The target is a RICIN domain-containing protein from Streptomyces, and the binder is a 64-residue miniprotein.

Target sequence: MPKLTAHRSRPNTVDMVPVEIPDEAVISLASHPSLVFDMAGASKEAGAGVILWNLHRQANQRWRIRPTTNSPGCETFHLVNVHSGLCLALYDDDRTAPITQTPVEDGNHQQWWMLDMVEGGFAIRHARLLTNIAPEEVTAGKPLRGVHGREKAAWAFTAA

Starting binder sequence: MIFEIPDPSPENENELFVEVAAFDDKYRLLGFRSTLIPMGGASPEQIKEAVDQFVKDFKEMMAQ

Co-folded model of the target and the binder:
Amino acid sequence: MPKLTAHRSRPNTVDMVPVEIPDEAVISLASHPSLVFDMAGASKEAGAGVILWNLHRQANQRWRIRPTTNSPGCETFHLVNVHSGLCLALYDDDRTAPITQTPVEDGNHQQWWMLDMVEGGFAIRHARLLTNIAPEEVTAGKPLRGVHGREKAAWAFTAA
Amino acid sequence: MIFEIPDPSPENENELFVEVAAFDDKYRLLGFRSTLIPMGGASPEQIKEAVDQFVKDFKEMMAQ
């Protein structure tokens, strides 16, 4: 079971907190636990978008959480879809930019995510763009986006 | 040290959200700060100055 490092912000510092995250997980919205990360249409295509969907635990809703090779303290990770073998990437911090799956590529910081400790769970933050993953709307079928802002969606990782 | 300084983004009608991070050459997080900058009654130049000062203060803190 991989041990990740999450970030906990304090007024004058950022604490690095070891956390235990399942190496394969369903990723649920903490405020609505029946809504999860879902690779839309169970696509195996690069460029397909990730959505919020009703929990069913099939392979397109399961994610392998893999620390990146640049991250000796397990601070950054890939989110690899079990169905497609592709990982989530984000290329732009505009709120309409899609989070899409793409082949894993070592050193490609567009595919790097990190955890912030937040009330109710973890925010999932893009390591370069600093956006956090949030649903466009809290409704099944709506895309997940990278969003800037003080309020961060909280996610829970449940062993699949 | 690598600084990531996204463009400021609207938080709401009256506030601008600014965030900054510093990383080492292996992209491990060394520091992170965010703030809200009021826009009401401020010129674009005044807003830019407030953002620039926030970034400058962060970079100085990280250089210590």

Every structure and every binding effect described here was computed, and none was measured.

The first mutant combined two substitutions in the binder, p.Glu4Gln on strand 1 and p.Phe17Asn on strand 2. It was predicted to bind far worse than the starting design, which remained the incumbent. Glu4 had formed a salt bridge with the target's Arg128 and lain against Leu130, while Phe17 had covered His148, Gly149 and Arg150. The model could not settle the mutant on the target with any confidence, so no new contacts can be read. Glutamine is uncharged and asparagine is small and polar, so the pair probably gave up both a charge match and an aromatic surface, but their shares cannot be separated.

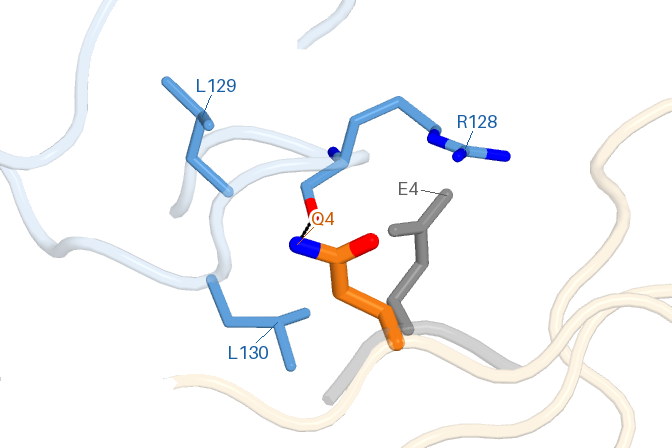
The p.Glu4Gln substitution, with the old side chain in gray, the new one in orange and target residues Arg128, Leu129 and Leu130 in blue. These views use one predicted model apiece and draw its polar contacts as dashes; only those that persist from model to model count as bonds in the text.

The next mutant paired p.Phe17Leu with p.Arg28Lys, the latter in the loop between strands 2 and 3. The combination was computed to be strongly unfavorable, and the incumbent stayed. In the starting design Arg28 rested on the target's Glu75, and Phe17 lay over the 148–150 stretch. Again no reliable placement emerged. Leucine is nonpolar but has no aromatic ring, and that may be what this spot missed; the lysine change could equally have contributed.

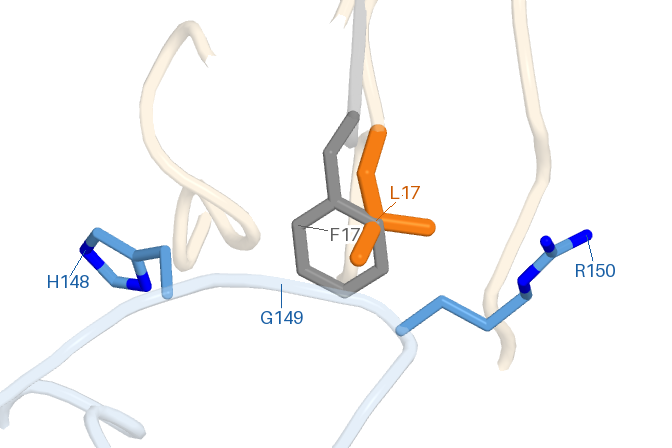
The p.Phe17Leu substitution laid onto the earlier design's pose, near target residues His148, Gly149 and Arg150.

Three substitutions on strand 3 came together next: p.Gly31Asn, p.Phe32Tyr and p.Leu36Val. This mutant scored above the starting design and became the incumbent. Gly31 had made almost no contact, whereas Asn31 hydrogen-bonded to the backbone of the target's Asn12 and lay against Thr13. Tyr32 kept Phe32's contact with Arg125, and Val36 touched Arg150 only lightly where Leu36 had packed against it. On strand 1, the binder's Glu11 and Glu15 gained salt bridges with Arg150. The polar side chain at position 31 plausibly helped, though the three changes were never tested apart.

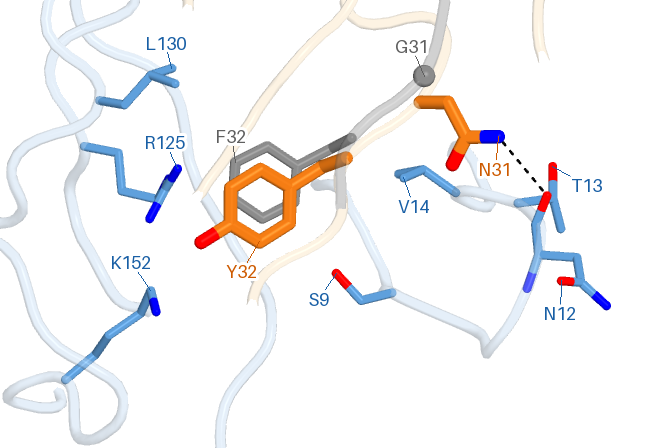
The p.Phe32Tyr and p.Gly31Asn substitutions, with target residues Ser9, Asn12, Thr13, Val14, Arg125, Leu130 and Lys152.

A single substitution followed on strand 1, p.Pro6Val. It was predicted to strengthen binding, and the mutant replaced the incumbent. Val6 touched the same target residues as Pro6 had, Leu130 and His148, but the whole binder shifted. After the shift, Arg28 hydrogen-bonded to the backbone of Asn70 and packed against Trp112, and Phe23 moved from Leu130 to Arg128. Phe17 and Glu19 lost their contacts with His148. Since both side chains at position 6 are nonpolar and met the same neighbors, the benefit probably came through the new placement.

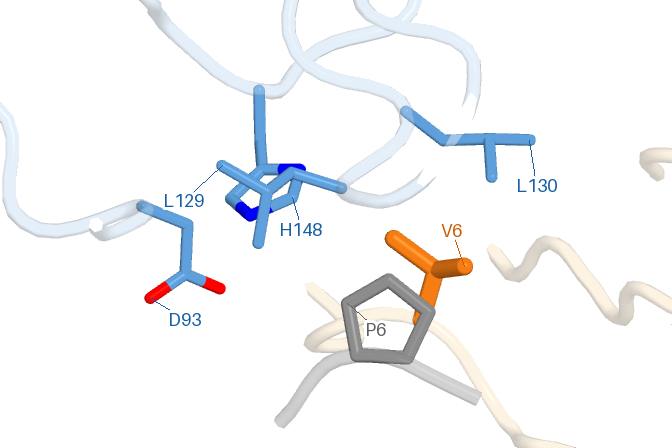
The p.Pro6Val substitution, with target residues Asp93, Leu129, Leu130 and His148.

The following mutant carried p.Ala21Lys on strand 2 and p.Arg28Lys in the loop. It scored far below the incumbent, which was kept. Ala21 had sat against the target's Leu130, and Arg28 now held the Asn70 backbone while lying on Pro72 and Trp112. The mutant found no dependable pose. A charged lysine is a poor match for a leucine, which may explain part of the loss. Lysine at 28 preserves the positive charge but not arginine's broader, flat end group.

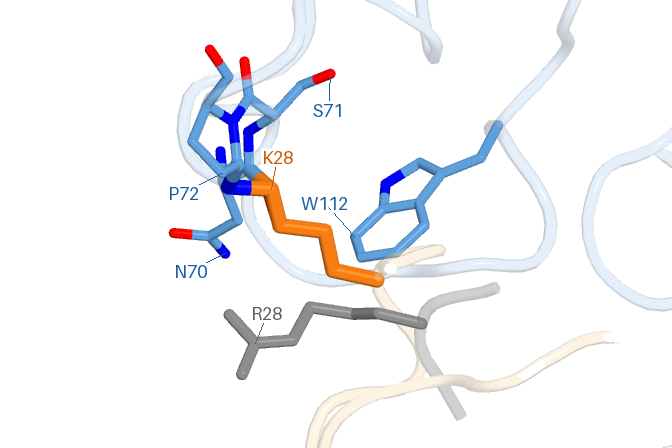
The p.Arg28Lys substitution, with target residues Asn70, Ser71, Pro72 and Trp112.

Then p.Asp7Tyr, p.Ala21Ile and p.Tyr27Trp were tried at once. Together they were predicted to be very harmful, and the incumbent was unchanged. Asp7 had only grazed His148, Ala21 had packed on Leu130, and Tyr27, in the loop, had packed on Arg128. The modelled complex lost its definition. All three new side chains are larger than the old ones, so crowding is a reasonable suspicion, but nothing shows which one mattered.

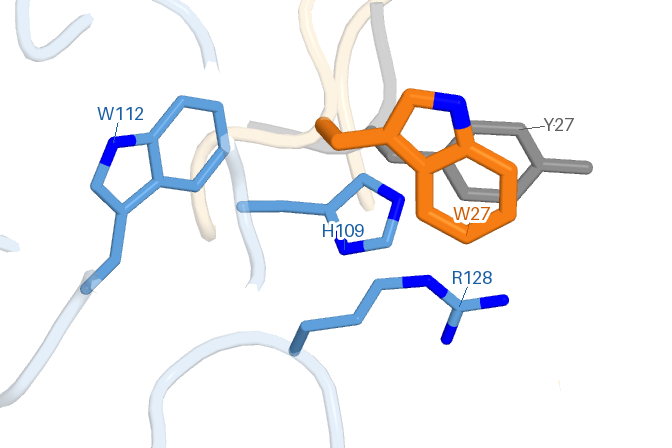
The p.Tyr27Trp substitution laid onto the earlier design's pose, near target residues His109, Trp112 and Arg128.

In the next mutant, p.Glu4Gln returned, this time with p.Val36Asn on strand 3. The pair was predicted to weaken binding greatly, so the incumbent held. Here the pose could be read. Gln4 hardly met Arg128, and the salt bridge was gone; Asn36 formed a hydrogen bond with Arg150 in place of valine's packing. In the loop, Leu29 lost its backbone pairing with Cys74 and its contact with Ala127. The missing charge at position 4 is a likely cause, and the new hydrogen bond evidently did not make up for the losses.

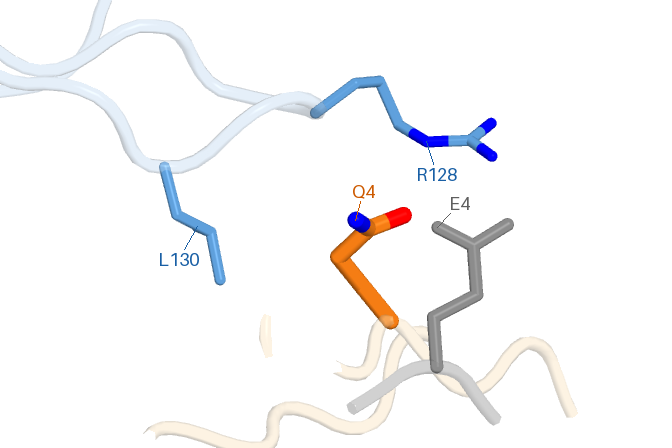
The p.Glu4Gln substitution, with target residues Arg128 and Leu130.

Another mutant joined p.Glu11Asp on strand 1 to p.Leu30Arg at the start of strand 3. It was computed to be far less favorable than the incumbent and was set aside. Asp11 actually met Arg150 more fully than Glu11 had, with a salt bridge. Arg30, however, had no lasting contact where Leu30 had packed on Pro72, and Arg28 lost both Asn70 and Trp112. A nonpolar leucine suits a proline better than a charged arginine does, which may account for some of the damage.

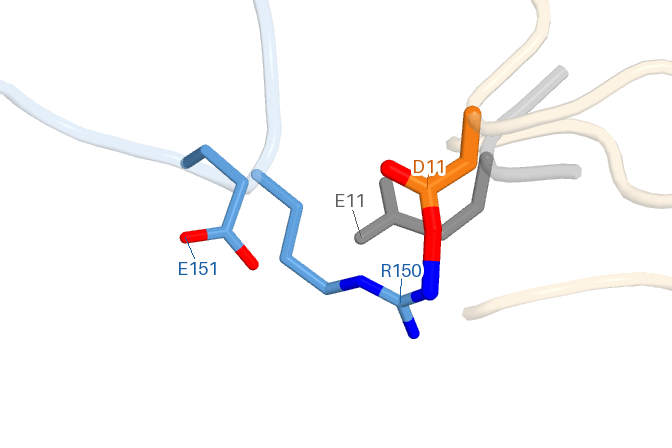
The p.Glu11Asp substitution, with target residues Arg150 and Glu151.

Position 32 was then changed alone, by p.Tyr32Phe. The mutant scored below the incumbent, a plain loss though not among the largest. Since the shift in pose, Tyr32 had packed among His7, Cys74, Met114 and Leu130 and hydrogen-bonded to Asp116. Phe32 kept His7 and Met114 and added Val14, but lost the hydrogen bond along with Cys74 and Leu130. The two side chains differ only by tyrosine's hydroxyl, so that group was probably worth having here.

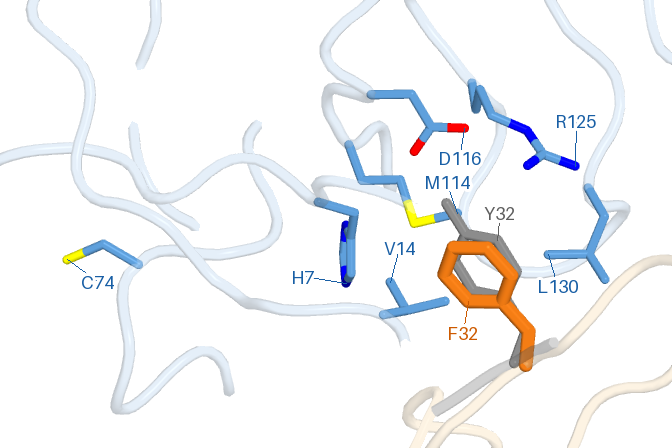
The p.Tyr32Phe substitution, with target residues His7, Val14, Cys74, Met114, Asp116, Arg125 and Leu130.

On strand 2, p.Phe23Met was tested by itself. It was predicted to be severely harmful, and the incumbent stayed in place. Phe23 had packed on the target's Arg128; with methionine there, no trustworthy pose was found. Methionine is nonpolar and fairly long but lacks a ring, which suggests that the aromatic face mattered.

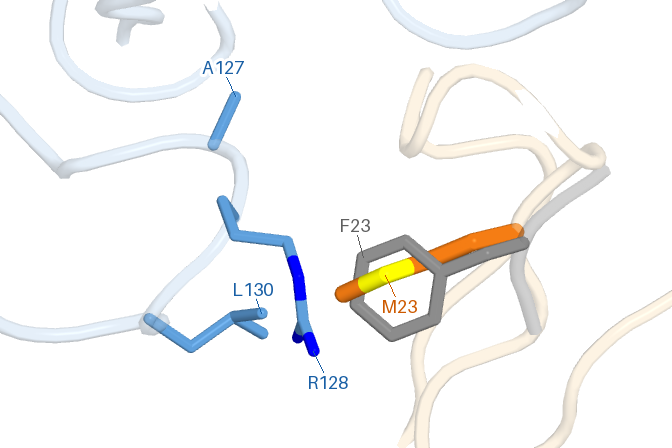
The p.Phe23Met substitution laid onto the earlier design's pose, near target residues Ala127, Arg128 and Leu130.

Position 32 came up again with p.Tyr32Ile, also alone. This mutant was predicted to bind far worse than the incumbent. Ile32 packed only on Leu130, leaving His7, Cys74, Met114 and the hydrogen bond to Asp116 behind. Arg28 also lost the Asn70 backbone, and Val36 lost Arg150. Isoleucine has neither ring nor hydroxyl, which fits a heavier loss than phenylalanine's.

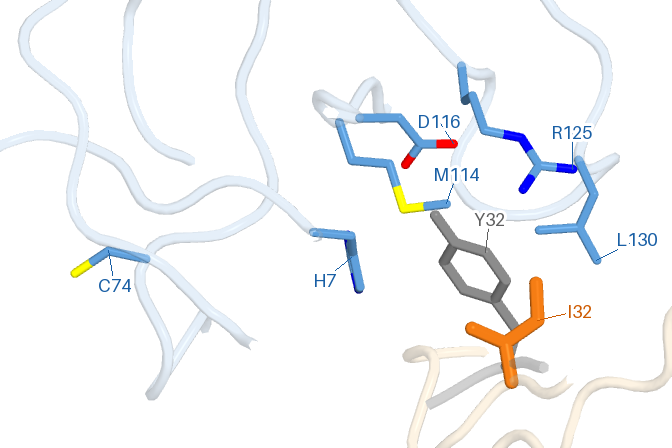
The p.Tyr32Ile substitution, with target residues His7, Cys74, Met114, Asp116, Arg125 and Leu130.

The next mutant held p.Glu4Trp, p.Glu11Gln and p.Leu29Gln. The trio was computed to be highly unfavorable, and the incumbent remained. Glu4 had bridged to Arg128, Glu11 had lightly touched Arg150 and Glu151, and Leu29 had packed among Cys74, Met114 and Ala127. None of this could be traced in the mutant, whose position was uncertain. Two negative charges near target arginines were removed, a plausible cost, while polar glutamine may also have suited Leu29's nonpolar surroundings poorly.

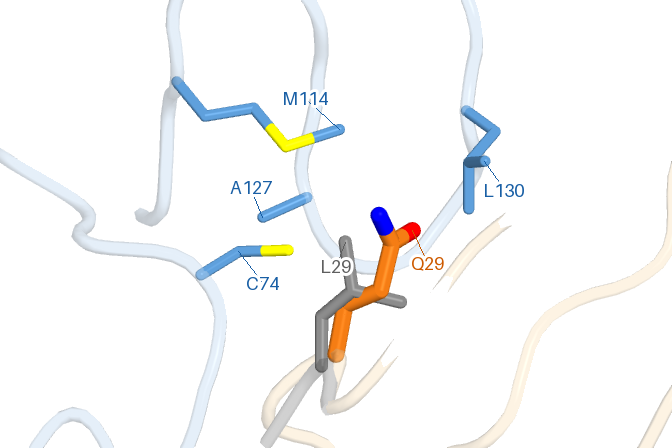
The p.Leu29Gln substitution laid onto the earlier design's pose, near target residues Cys74, Met114, Ala127 and Leu130.

Tryptophan at position 4 was then paired with a return to glycine at 31, as p.Glu4Trp and p.Asn31Gly. The mutant scored far below the incumbent. Asn31 had by then only brushed His7 and Cys74, whereas Glu4 still held its salt bridge. No firm pose resulted. Tryptophan cannot replace a negative charge facing Arg128, so position 4 is the likelier source of trouble, though the pairing leaves that open.

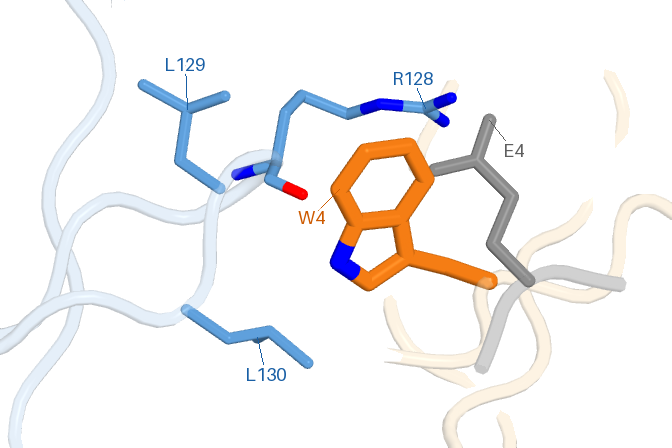
The p.Glu4Trp substitution, with target residues Arg128, Leu129 and Leu130.

A lone change on strand 3, p.Arg33Met, was predicted to be harmless: the mutant ranked about level with the incumbent, which was retained. Arg33 had packed on Val14, and Met33 spread over Asn12, Thr13 and Val14. Asn31 gained a hydrogen bond to His7, while Val6 lost His148 and Tyr32 lost Cys74. The gains and losses may have roughly cancelled, and a positive charge seems not to be essential at this position.

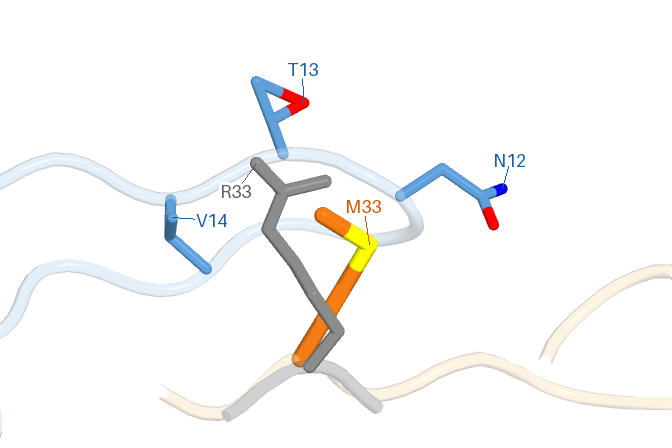
The p.Arg33Met substitution, with target residues Asn12, Thr13 and Val14.

Next came p.Glu19Arg on strand 2 with p.Tyr27Phe in the loop. Together they were predicted to weaken binding severely, and the incumbent was kept. Glu19 had formed a salt bridge with the target's Arg125, and Tyr27 had packed on Arg128. The mutant's pose was not credible enough to interpret. Arginine at 19 would set like charges against each other, a probable reason for the loss; the part played by Phe27 is unknown.

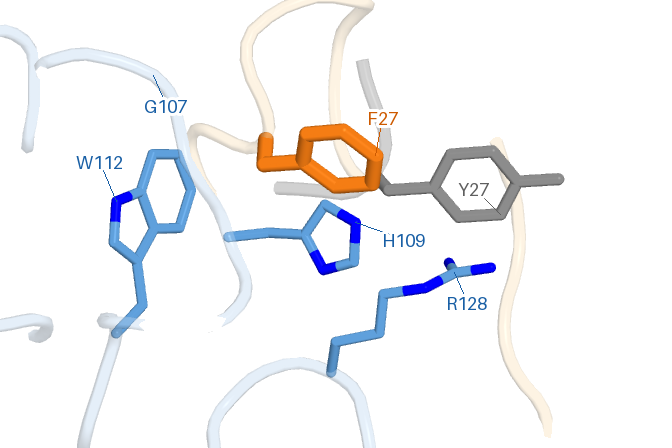
The p.Tyr27Phe substitution, with target residues Gly107, His109, Trp112 and Arg128.

Three further substitutions, p.Glu11Lys, p.Glu19Pro and p.Asp24Glu, were made together. The mutant was predicted to bind far worse than the incumbent. Glu11 had been near Arg150, Glu19 had bridged to Arg125, and Asp24 had barely reached Pro72. Once more the binder had no well-defined placement. Losing negative charge at both 11 and 19 is a sensible suspect, while Asp24Glu at least preserved its charge.

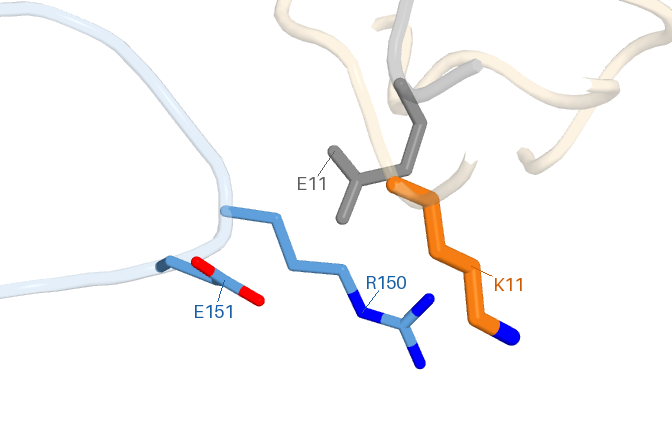
The p.Glu11Lys substitution laid onto the earlier design's pose, near target residues Arg150 and Glu151.

Position 23 was revisited alone with p.Phe23Leu. This was also computed to be strongly unfavorable, and the incumbent stood. The packing of Phe23 on Arg128 was not recovered in any convincing pose. Leucine, like methionine, is nonpolar without a ring, so the same inference about aromaticity holds.

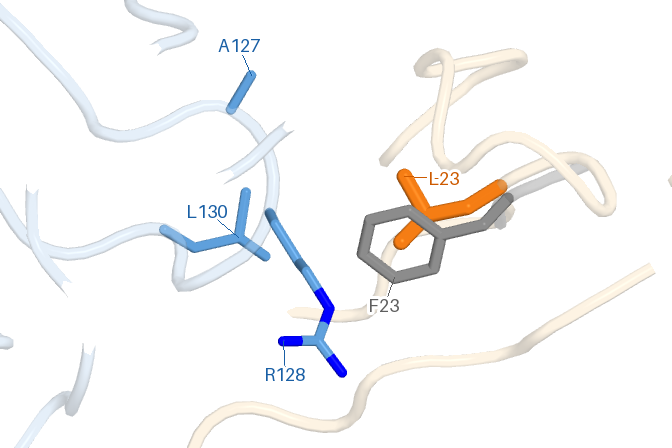
The p.Phe23Leu substitution, with target residues Ala127, Arg128 and Leu130.

Finally, p.Met1Pro at the chain's start was combined with p.Pro8Leu on strand 1. The mutant was predicted to bind better than the incumbent and took its place. Neither position had a steady contact with the target before or after. Nearby, though, Val6 gained a backbone hydrogen bond to His148, Asp7 hydrogen-bonded to the backbone of Gly149, and Phe23 regained Leu130. The direct contacts do not explain the gain; an indirect effect on strand 1 is possible, and the two changes were not separated.

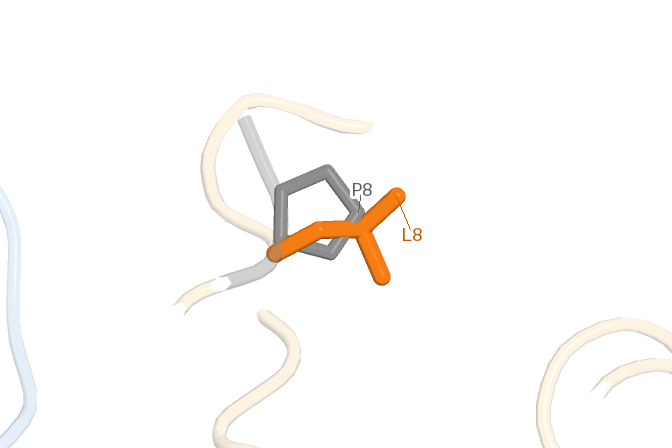
The p.Pro8Leu substitution, with no target residue close enough to be drawn.

That last mutant was the best design overall, and it was predicted to bind far better than the starting one.

Final binder sequence: PIFEIVDLSPENENELFVEVAAFDDKYRLLNYRSTVIPMGGASPEQIKEAVDQFVKDFKEMMAQ

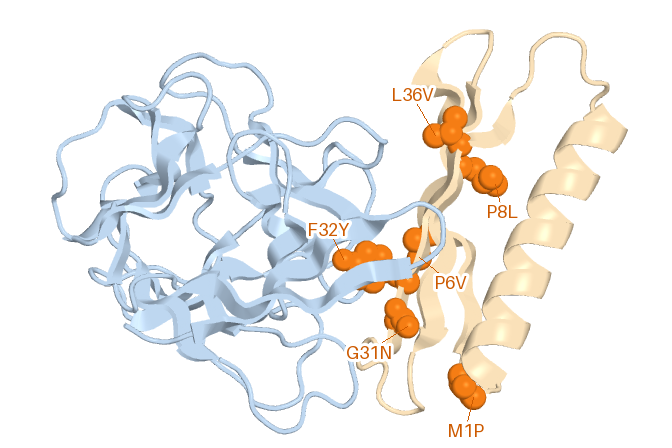
The whole complex, with the target in pale blue, the binder in pale orange and the side chains that differ from the starting design as orange spheres.

What the predictions favor is a binder that answers this target's arginines with negative charge and its nonpolar patches with well-fitted, mostly aromatic side chains. The clearest evidence comes from single substitutions. Position 23 favors phenylalanine against Arg128 and Leu130, since leucine and methionine both failed badly in the model. Position 32 favors tyrosine, which combines packing around His7, Met114 and Leu130 with a hydrogen bond to Asp116; phenylalanine was worse and isoleucine much worse. Valine is preferred to proline at position 6, and position 33 tolerates either arginine or methionine.

Other lessons are more tentative because the edits came in groups. Glutamates at 4 and 19 appear to be worth keeping opposite Arg128 and Arg125, and a negative charge at 11 seems sensible near Arg150. Phenylalanine at 17, tyrosine at 27, arginine at 28 and leucine at 29 and 30 are best left alone, as is the small alanine at 21 beside Leu130. Asparagine at 31 and valine at 36 belonged to a favorable set, without individual proof. The changes to avoid first are neutral or positive replacements for the glutamates facing arginines, and ringless side chains at 23 and 32.